# A Nanobody on the Helical Surface of FliT

The surface this nanobody covers is a largely helical face of the flagellar protein FliT from Pseudoalteromonas phenolica, where aromatic and aliphatic side chains lie beside polar and charged ones. All structures and binding changes described here are computed, and none has been measured in a laboratory.

Target sequence: MIVSMQDNLAKITHDLTLLDSLCNKGELEEATELFLKIDSDIKKIANSVDPGVDEELRLALFDVYNQFTLTLQKLHTLKKDVGNKLREYISSKKKLKAYNDI

Starting nanobody: EVQLVESGGGLVQPGGSLRLSCAASGFIFGFFSMSWVRQAPGKGLEWVSYISDLEGSTNYADSVKGRFTISRDNSKNTLYLQMNSLRAEDTASYYCARPGPVGGDYDVWGQGTLVTVSS

Folding the sequences together gives this model.
């Protein structure tokens, strides 16, 4: 059980690195999907952890969560940039519905 | 053991104010979104308000917008609902609830605190 949680944290840490790369590359759809997956994964671990049991695990989870919250700003910026570029492209084409669903 | 415990309910006159508190324990409170949900006597559940763990963004049911304010203090593991300009239709048991990982469901509920708005 403890090994499973450490493995889950390692996977989330890897996914955070991938998320940062996707944001830097401008891959909005993949970045959004991965962000939602990471959020779900963090909450599943947080629901399984007693806050008073393992200080090392608790601190590692807070560190992962803090890194995760910092990527939110990058995702917002990417979403805004893609929306601006799409709006400019579609302004004469009237295809704004797909953008508004993001 | 995961627990949510509401307090602050009571009898208040129309136009009055109350502040509800919800004490959370047994989980890392700051990592979760939280909601207030109410149930008027003999009625079904009605969602009241939501606060995000990530951006602190808030949403309200139209029936309470402008009168109620949801807030949280992660250092105290406490969720709040400031209720102003109370009306008779606000009479209900108020519950704090934790949204589940999938969304659309609540996996932890408090026992509720009764708010009665009457002359």
């Amino acid at each position: 059980m403890i090994v499973s949680m450490q493995d889950n944290l390692a996977k989330i840490t890897h996914d955070l690195t991938l998320l940062d790369s996707l944001c830097n590359k401008g891959e909005l759809e993949e970045a959004t999907e991965l962000f939602l997956k990471i959020d779900s994964d963090i909450k599943k671990i947080a629901n399984s952890v007693d806050p008073g049991v393992d200080e090392e695990l608790r601190l590692a989870l807070f560190d992962v969560y803090n890194q995760f919250t910092l990527t939110l700003q990058k995702l917002h910026t990417l979403k805004k940039d893609v929306g601006n570029k799409l709006r400019e492209y579609i302004s004469s084409k009237k295809k704004l519905k797909a953008y508004n669903d993001i | 053991e995961v627990q949510l415990v509401e307090s602050g309910g009571g009898l208040v006159q129309p136009g009055g104010s109350l502040r509800l508190s919800c004490a959370a324990s047994g989980f890392i409170f700051g990592f979760f979104s939280m909601s207030w949900v109410r149930q008027a006597p003999g009625k079904g559940l009605e969602w009241v308000s939501y606060i995000s763990d990530l951006e602190g963004s808030t949403n309200y049911a139209d029936s309470v917008k402008g009168r109620f304010t949801i807030s949280r203090d992660n250092s105290k593991n406490t969720l709040y609902l400031q209720m102003n300009s109370l009306r008779a239709e606000d009479t209900a048991s108020y519950y704090c609830a934790r949204p589940g990982p999938v969304g659309g469901d609540y996996d932890v509920w408090g026992q509720g605190t009764l708010v009665t708005v009457s002359s």

Residues are numbered sequentially along each chain, not by an antibody scheme, and every mutation is in the binder. At the outset, CDR1 lies against target Ala46, Leu61 and Phe62, CDR2 reaches target Lys43, Tyr65 and Leu72, and CDR3 touches target Asn47. Each mutant is built from, and compared with, the best design so far, called the working design.

## CDR1 and CDR2 on the helical face

The first mutant combines Gly26Pro, Phe31His and Arg98Asp. One would expect it to bind more weakly than the working design. Phe31 normally packs against target Ile42, Ala46, Leu61, Phe62 and Tyr65, while Arg98 hydrogen-bonds to target Asn47. The mutant has no reliable pose, but a polar histidine may suit that greasy patch poorly. The starting design stays.

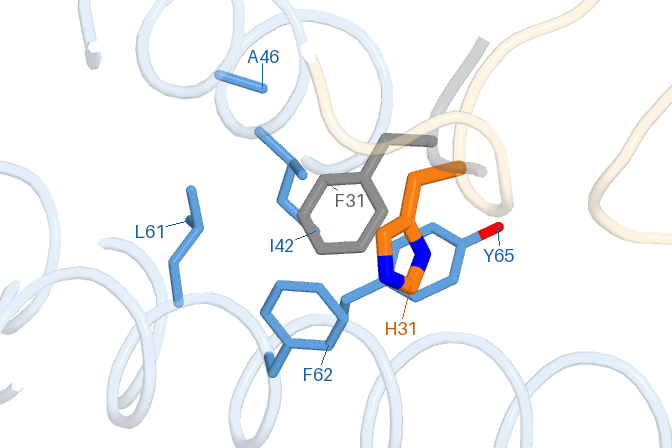
Phe31His, laid onto the earlier pose, with the old side chain gray, the new one orange, and target residues including Leu61, Phe62 and Tyr65 blue. Here and below, any dashes link polar atoms that lie close in one sampled model; some don't hold up in repeat predictions, and the text doesn't count them.

If the binder undergoes Leu54Tyr and Glu55Lys, its complex is predicted to form less readily. Leu54 sits among target Phe35, Tyr65, Phe68 and Leu72, and Glu55 hydrogen-bonds to target His76. With the mutant's placement uncertain, crowding by tyrosine and the reversed charge are both possible causes. Neither mutation is kept.

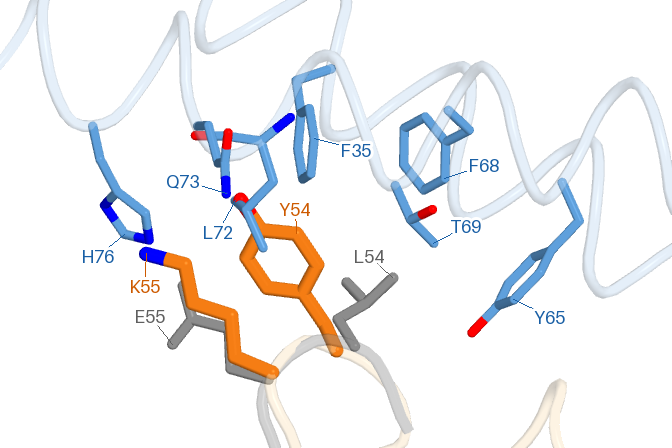
Leu54Tyr and Glu55Lys, laid onto the earlier pose, near target Phe35, Phe68, Leu72 and His76.

Ile28Phe with Phe31Ile is predicted to make the nanobody a tighter binder. Ile28 packed only against target Phe62; in a shifted pose, Phe28 also reaches target Ala46, Val49, Pro51, Arg58 and Leu61. Ile31 retains most of the old ring's contacts, including a backbone hydrogen bond to target Lys43. The exchange seems to cover more hydrophobic surface, and both mutations enter the working design.

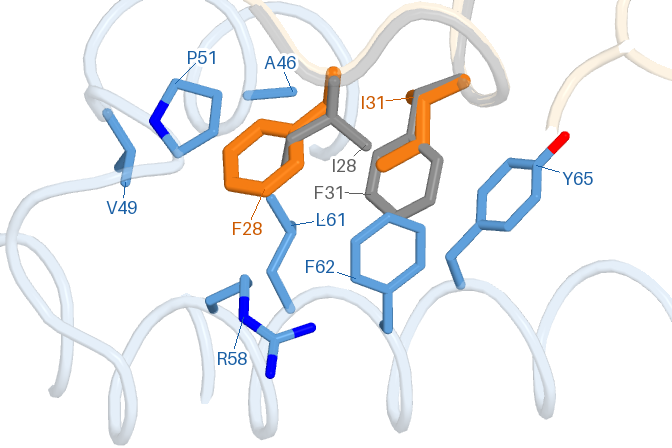
Phe31Ile and Ile28Phe, with the old binder laid onto the new pose, against target Ala46, Pro51, Leu61 and Phe62.

The expected effect of Gly30Glu and Gly104Thr is that binding gets stronger. Gly30 only grazed target Tyr65, whereas Glu30 makes a backbone hydrogen bond to it and packs against target Phe62. Position 104 has no lasting contact before or after, so Glu30 is the more evident contributor, though it is not tested alone. Both are carried forward.

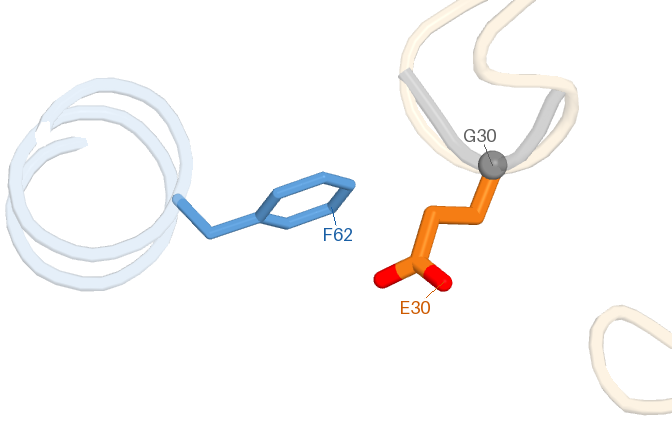
Gly30Glu beside target Phe62.

## Around the target's Asp39 and Lys43

With Ser52Asp, Asp53Asn and Leu54Ile in place, the binder appears in the model to fall far short of the working design. Asp53 lies close to the like charge of target Asp39, but forms a salt bridge with target Lys43 and hydrogen bonds with target Tyr65. Asparagine gives up that charge, while a new one arrives at position 52 and the hydrophobic side chain at 54 changes shape. No dependable pose emerges, and the set is dropped.

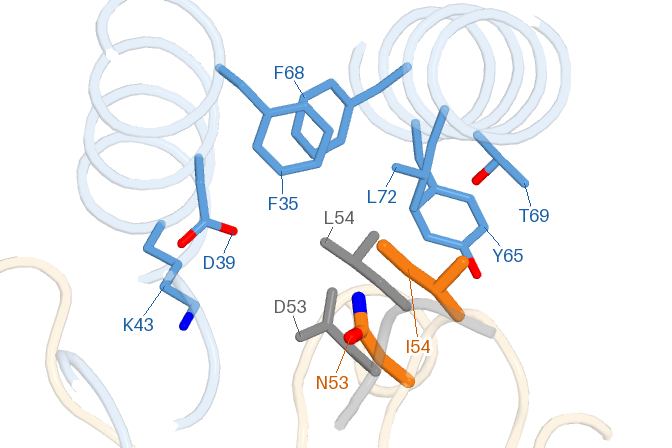
Leu54Ile and Asp53Asn among target Phe35, Asp39, Lys43, Tyr65 and Phe68.

One would expect Ser52Asp and Asp53Asn by themselves to bind much more weakly too. Ser52 has no regular target partner, so the pair moves a negative charge away from a salt bridge to a position with none. The pose is again unresolved, and Leu54Ile is evidently not needed for the loss. The working design is unchanged.

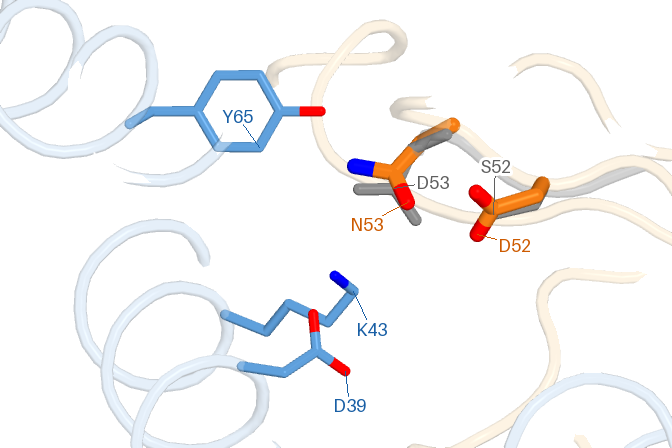
Asp53Asn and Ser52Asp, laid onto the earlier pose, near target Asp39, Lys43 and Tyr65.

If the binder takes on Glu30Phe, Pro99Arg and Thr104Gly, the complex is expected to form far less readily. Phe30 packs against target Phe62 and Tyr65 but lacks the backbone hydrogen bond, and binder Phe28 and Ile31 both lose target Phe62. The new ring may displace its neighbours, a cost that fresh contacts at target Ile42, Lys43 and Asn47 seem not to repay. Positions 99 and 104 still make no steady contact. All three are discarded.

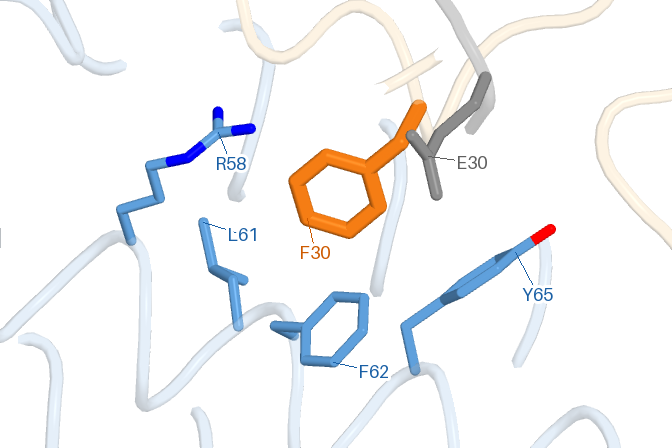
Glu30Phe near target Arg58, Leu61, Phe62 and Tyr65.

Asp53Asn with Tyr106Ser is predicted to make a much looser binder. The salt bridge to target Lys43 is again forfeited, and Tyr106, which only brushes target Lys94, loses its ring. The model cannot place this mutant with confidence, so the cause stays open. It is set aside.

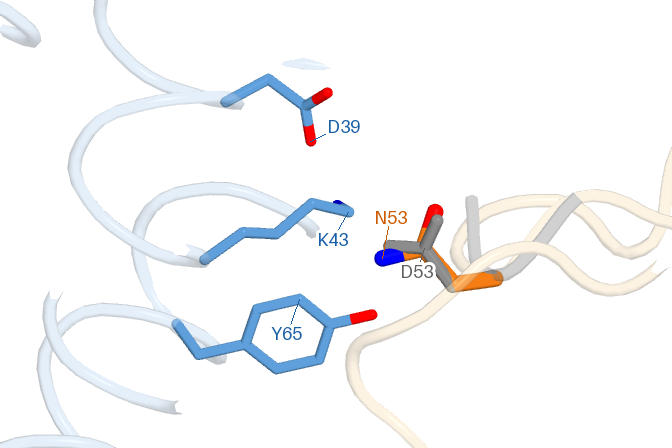
Asp53Asn, laid onto the earlier pose, by target Asp39, Lys43 and Tyr65.

The predicted effect of Asp53Asn with Val102Asp is stronger binding. Asn53 hydrogen-bonds to target Asp39, Lys43 and Tyr65, replacing a like-charge encounter with a polar contact. Val102 scarcely met target Ser40 and Lys44; Asp102 makes a hydrogen bond to the first and a salt bridge to the second. Since Asp53Asn also occurs in three poorer mutants, its value seems to depend on its companions, and Asp102 may supply the anchoring it gives up. Both join the working design.

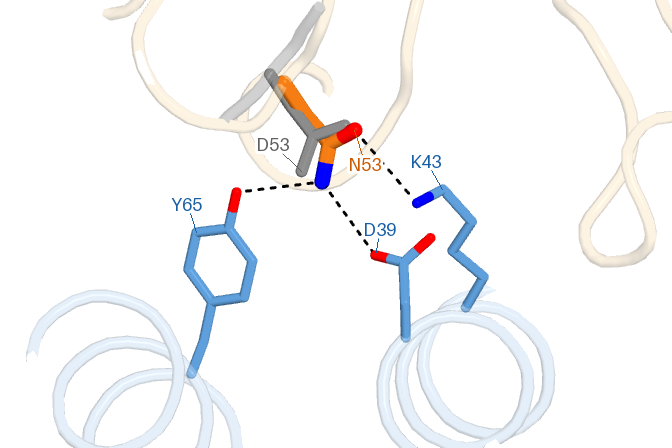
Asp53Asn with target Asp39, Lys43 and Tyr65.

## The hydrophobic patch and its rim

With Phe28Gln and Asn53Ile, the binder is predicted to underperform the working design by a wide margin. No trustworthy pose results, but both mutations look mismatched: an amide replaces the ring lying on target Val49, Leu61 and Phe62, and a hydrocarbon replaces the amide bonded to target Asp39 and Lys43. Neither is retained.

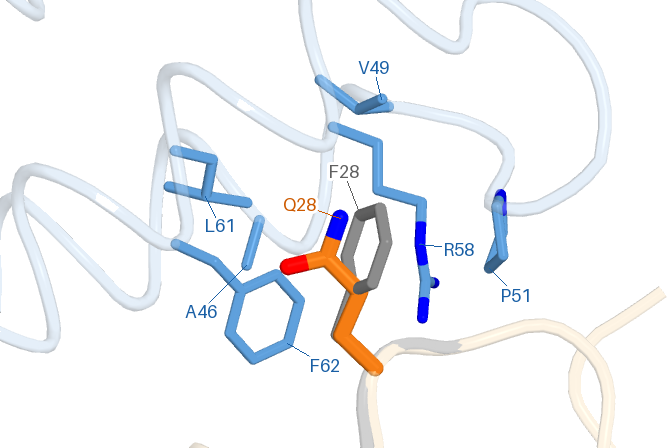
Phe28Gln, laid onto the earlier pose, against target Val49, Pro51, Leu61 and Phe62.

One would expect the Phe27Gly and Tyr50Arg mutant to bind far more weakly. Phe27 makes only glancing contact with target Pro51, though it may support CDR1. Tyr50 packs against target Ile90 and Ser91 and hydrogen-bonds to the Ile90 backbone. Arginine would bring positive charge toward a lysine-rich stretch, but the mutant's pose is too uncertain to confirm this. The working design stands.

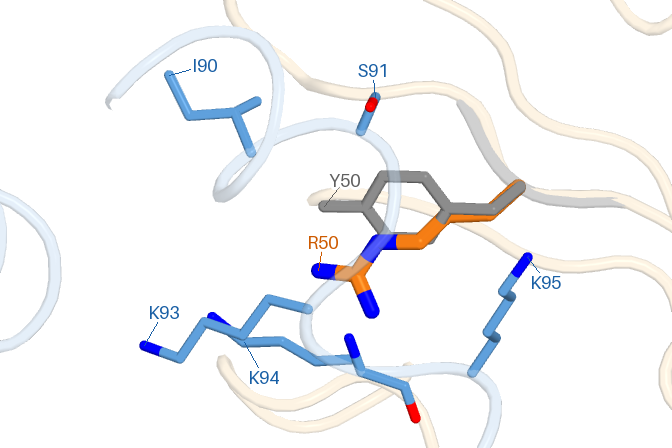
Tyr50Arg, laid onto the earlier pose, near target Ile90, Ser91 and Lys94.

If the binder undergoes Glu55Ile and Pro99Ile, its complex is predicted to form less readily. Ile55 still packs against target Leu72 and touches target Arg87, but loses the glutamate's salt bridge to Arg87 and hydrogen bond to target His76. Position 99 stays out of steady contact, so these polar losses are the plausible cause. The pair is rejected.

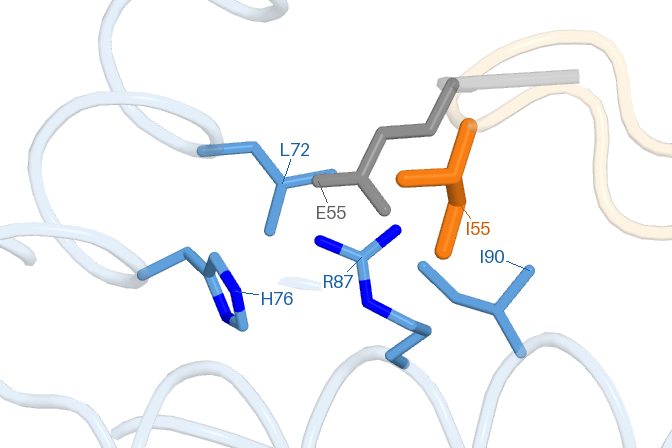
Glu55Ile among target Leu72, His76, Arg87 and Ile90.

Ile31Glu with Phe32Asp is expected to leave the nanobody a far looser binder. Ile31 rests on target Ala46, Leu61, Phe62 and Tyr65, and Phe32 on target Lys43, Ala46 and Asn47. The prediction settles on no clear pose, perhaps because burying carboxylates here would cost them their water. Both are left behind.

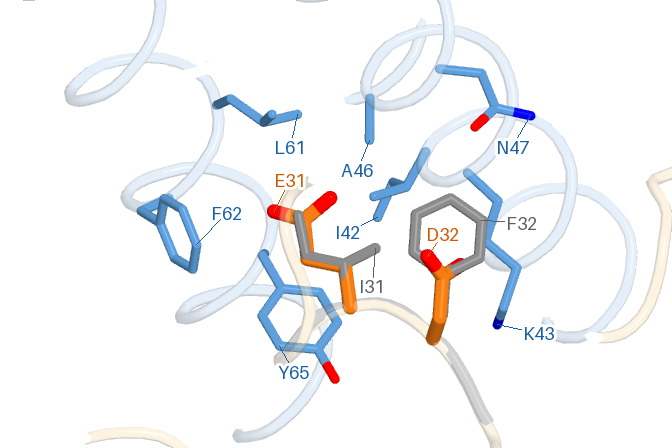
Ile31Glu and Phe32Asp, laid onto the earlier pose, near target Lys43, Ala46, Leu61 and Phe62.

## Across the three loops

The predicted effect of Tyr50Phe, Leu54Tyr and Tyr106Ser is much weaker binding. Phe50 lacks the hydroxyl for bonding to the target's Ile90 backbone, Tyr54 adds bulk among target Phe35, Tyr65 and Phe68, and Ser106 removes a ring that skims target Lys94 and Tyr99. Without a reliable pose, none can be singled out, and none is kept.

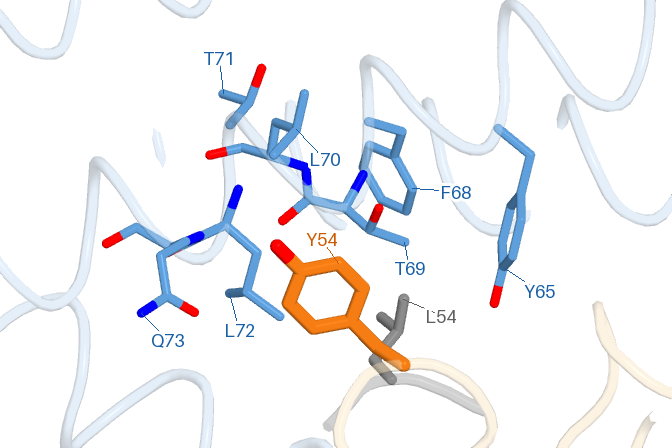
Leu54Tyr, laid onto the earlier pose, beside target Tyr65, Phe68 and Leu72.

With Phe27Leu, Glu30Gln and Ile31Arg, the modelled binder appears to lag far behind the working design. The changes at 27, near target Pro51, and 30, on target Phe62, are comparatively mild. Arg31, however, would put a charge on the hydrophobic patch and near target Lys43. It is the natural suspect, although the mutant's placement is unresolved. The working design remains.

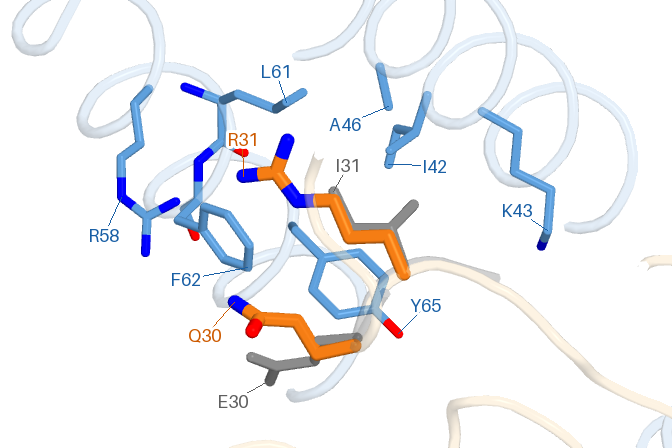
Ile31Arg and Glu30Gln, laid onto the earlier pose, near target Lys43, Leu61, Phe62 and Tyr65.

One would expect the Ser52Asp, Leu54Ile and Thr104Asn mutant to bind more tightly. Ser52 only grazed target Ile90; in a shifted pose, Asp52 forms a salt bridge with target Lys94, despite lying near target Asp39. Ile54 keeps target Phe35, Tyr65 and Phe68 but lets go of Leu72 and Ile90. Position 104 gains a backbone hydrogen bond to target Asp101, and framework Val37 and Trp47 now pack against target Ile102. These gains seem to outweigh losses that include Tyr50's bond to target Ile90.

All three are adopted. The residues now at 52 to 54 fared very poorly together earlier, so the difference presumably involves binder Asp102, Asn104 or both.

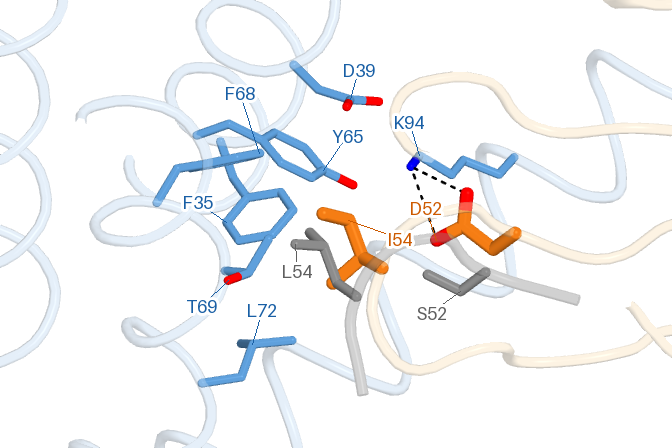
Leu54Ile and Ser52Asp among target Phe35, Asp39, Tyr65, Phe68 and Lys94.

If the binder undergoes Tyr50Phe and Tyr106Leu, the complex is expected to form less readily. Tyr50 packs against target Lys94 and Ala98, while Phe50 keeps only Lys94. Tyr106 hydrogen-bonds to the target's Ala98 backbone and packs against target Ala98 and Ile102, while Leu106 meets only target Asp101. Binder Asp105 also loses its backbone bond to target Asp101. The modelled hold on the target's C-terminal end seems to loosen, and both tyrosines stay.

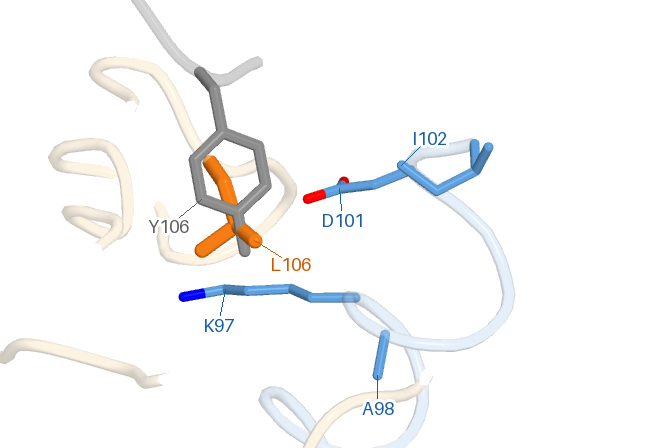
Tyr106Leu near target Lys97, Ala98, Asp101 and Ile102.

## What the FliT surface asks of a binder

The best design carries Ile28Phe, Gly30Glu, Phe31Ile, Ser52Asp, Asp53Asn, Leu54Ile, Val102Asp and Gly104Asn. Its interface is modelled with confidence, and it is predicted to bind far better than the starting nanobody.

Final nanobody: EVQLVESGGGLVQPGGSLRLSCAASGFFFEIFSMSWVRQAPGKGLEWVSYIDNIEGSTNYADSVKGRFTISRDNSKNTLYLQMNSLRAEDTASYYCARPGPDGNDYDVWGQGTLVTVSS

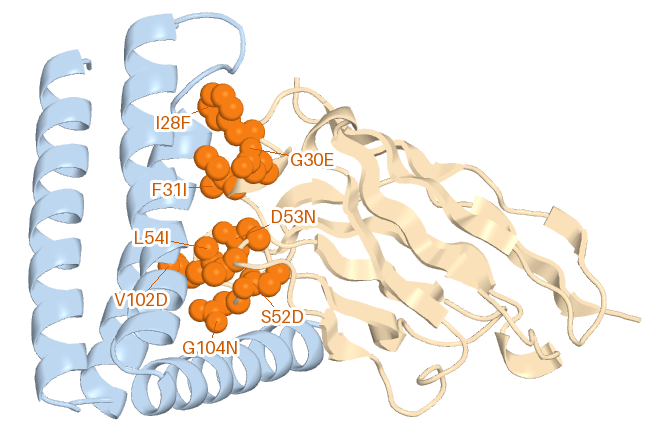
The whole final complex, with the target pale blue, the binder pale orange, and side chains that differ from the start as orange spheres.

The predictions favor hydrophobic side chains at binder positions 28, 31 and 32, covering the region around target Ala46, Leu61 and Phe62, with Glu30 at its edge. Position 54 suits an aliphatic residue against target Phe35, Tyr65 and Phe68.

Around this core they favor matched polar groups: binder Asn53 between target Asp39 and Lys43, and acids at 52, 55 and 102 facing target Lys94, Arg87 and Lys44. Binder Tyr50, Tyr106 and framework Trp47 pack against the target's C-terminal end, where Asn104 adds a backbone hydrogen bond.

They disfavor mutants with polar or charged residues at 28, 31 or 32, a ring at 30 or 54, no acid at 55, or a replacement for Tyr50 or Tyr106. Every mutation is tested in company, so these are preferences among combinations. Asp52 and Asn53 in particular are favored only in designs that also carry Asp102.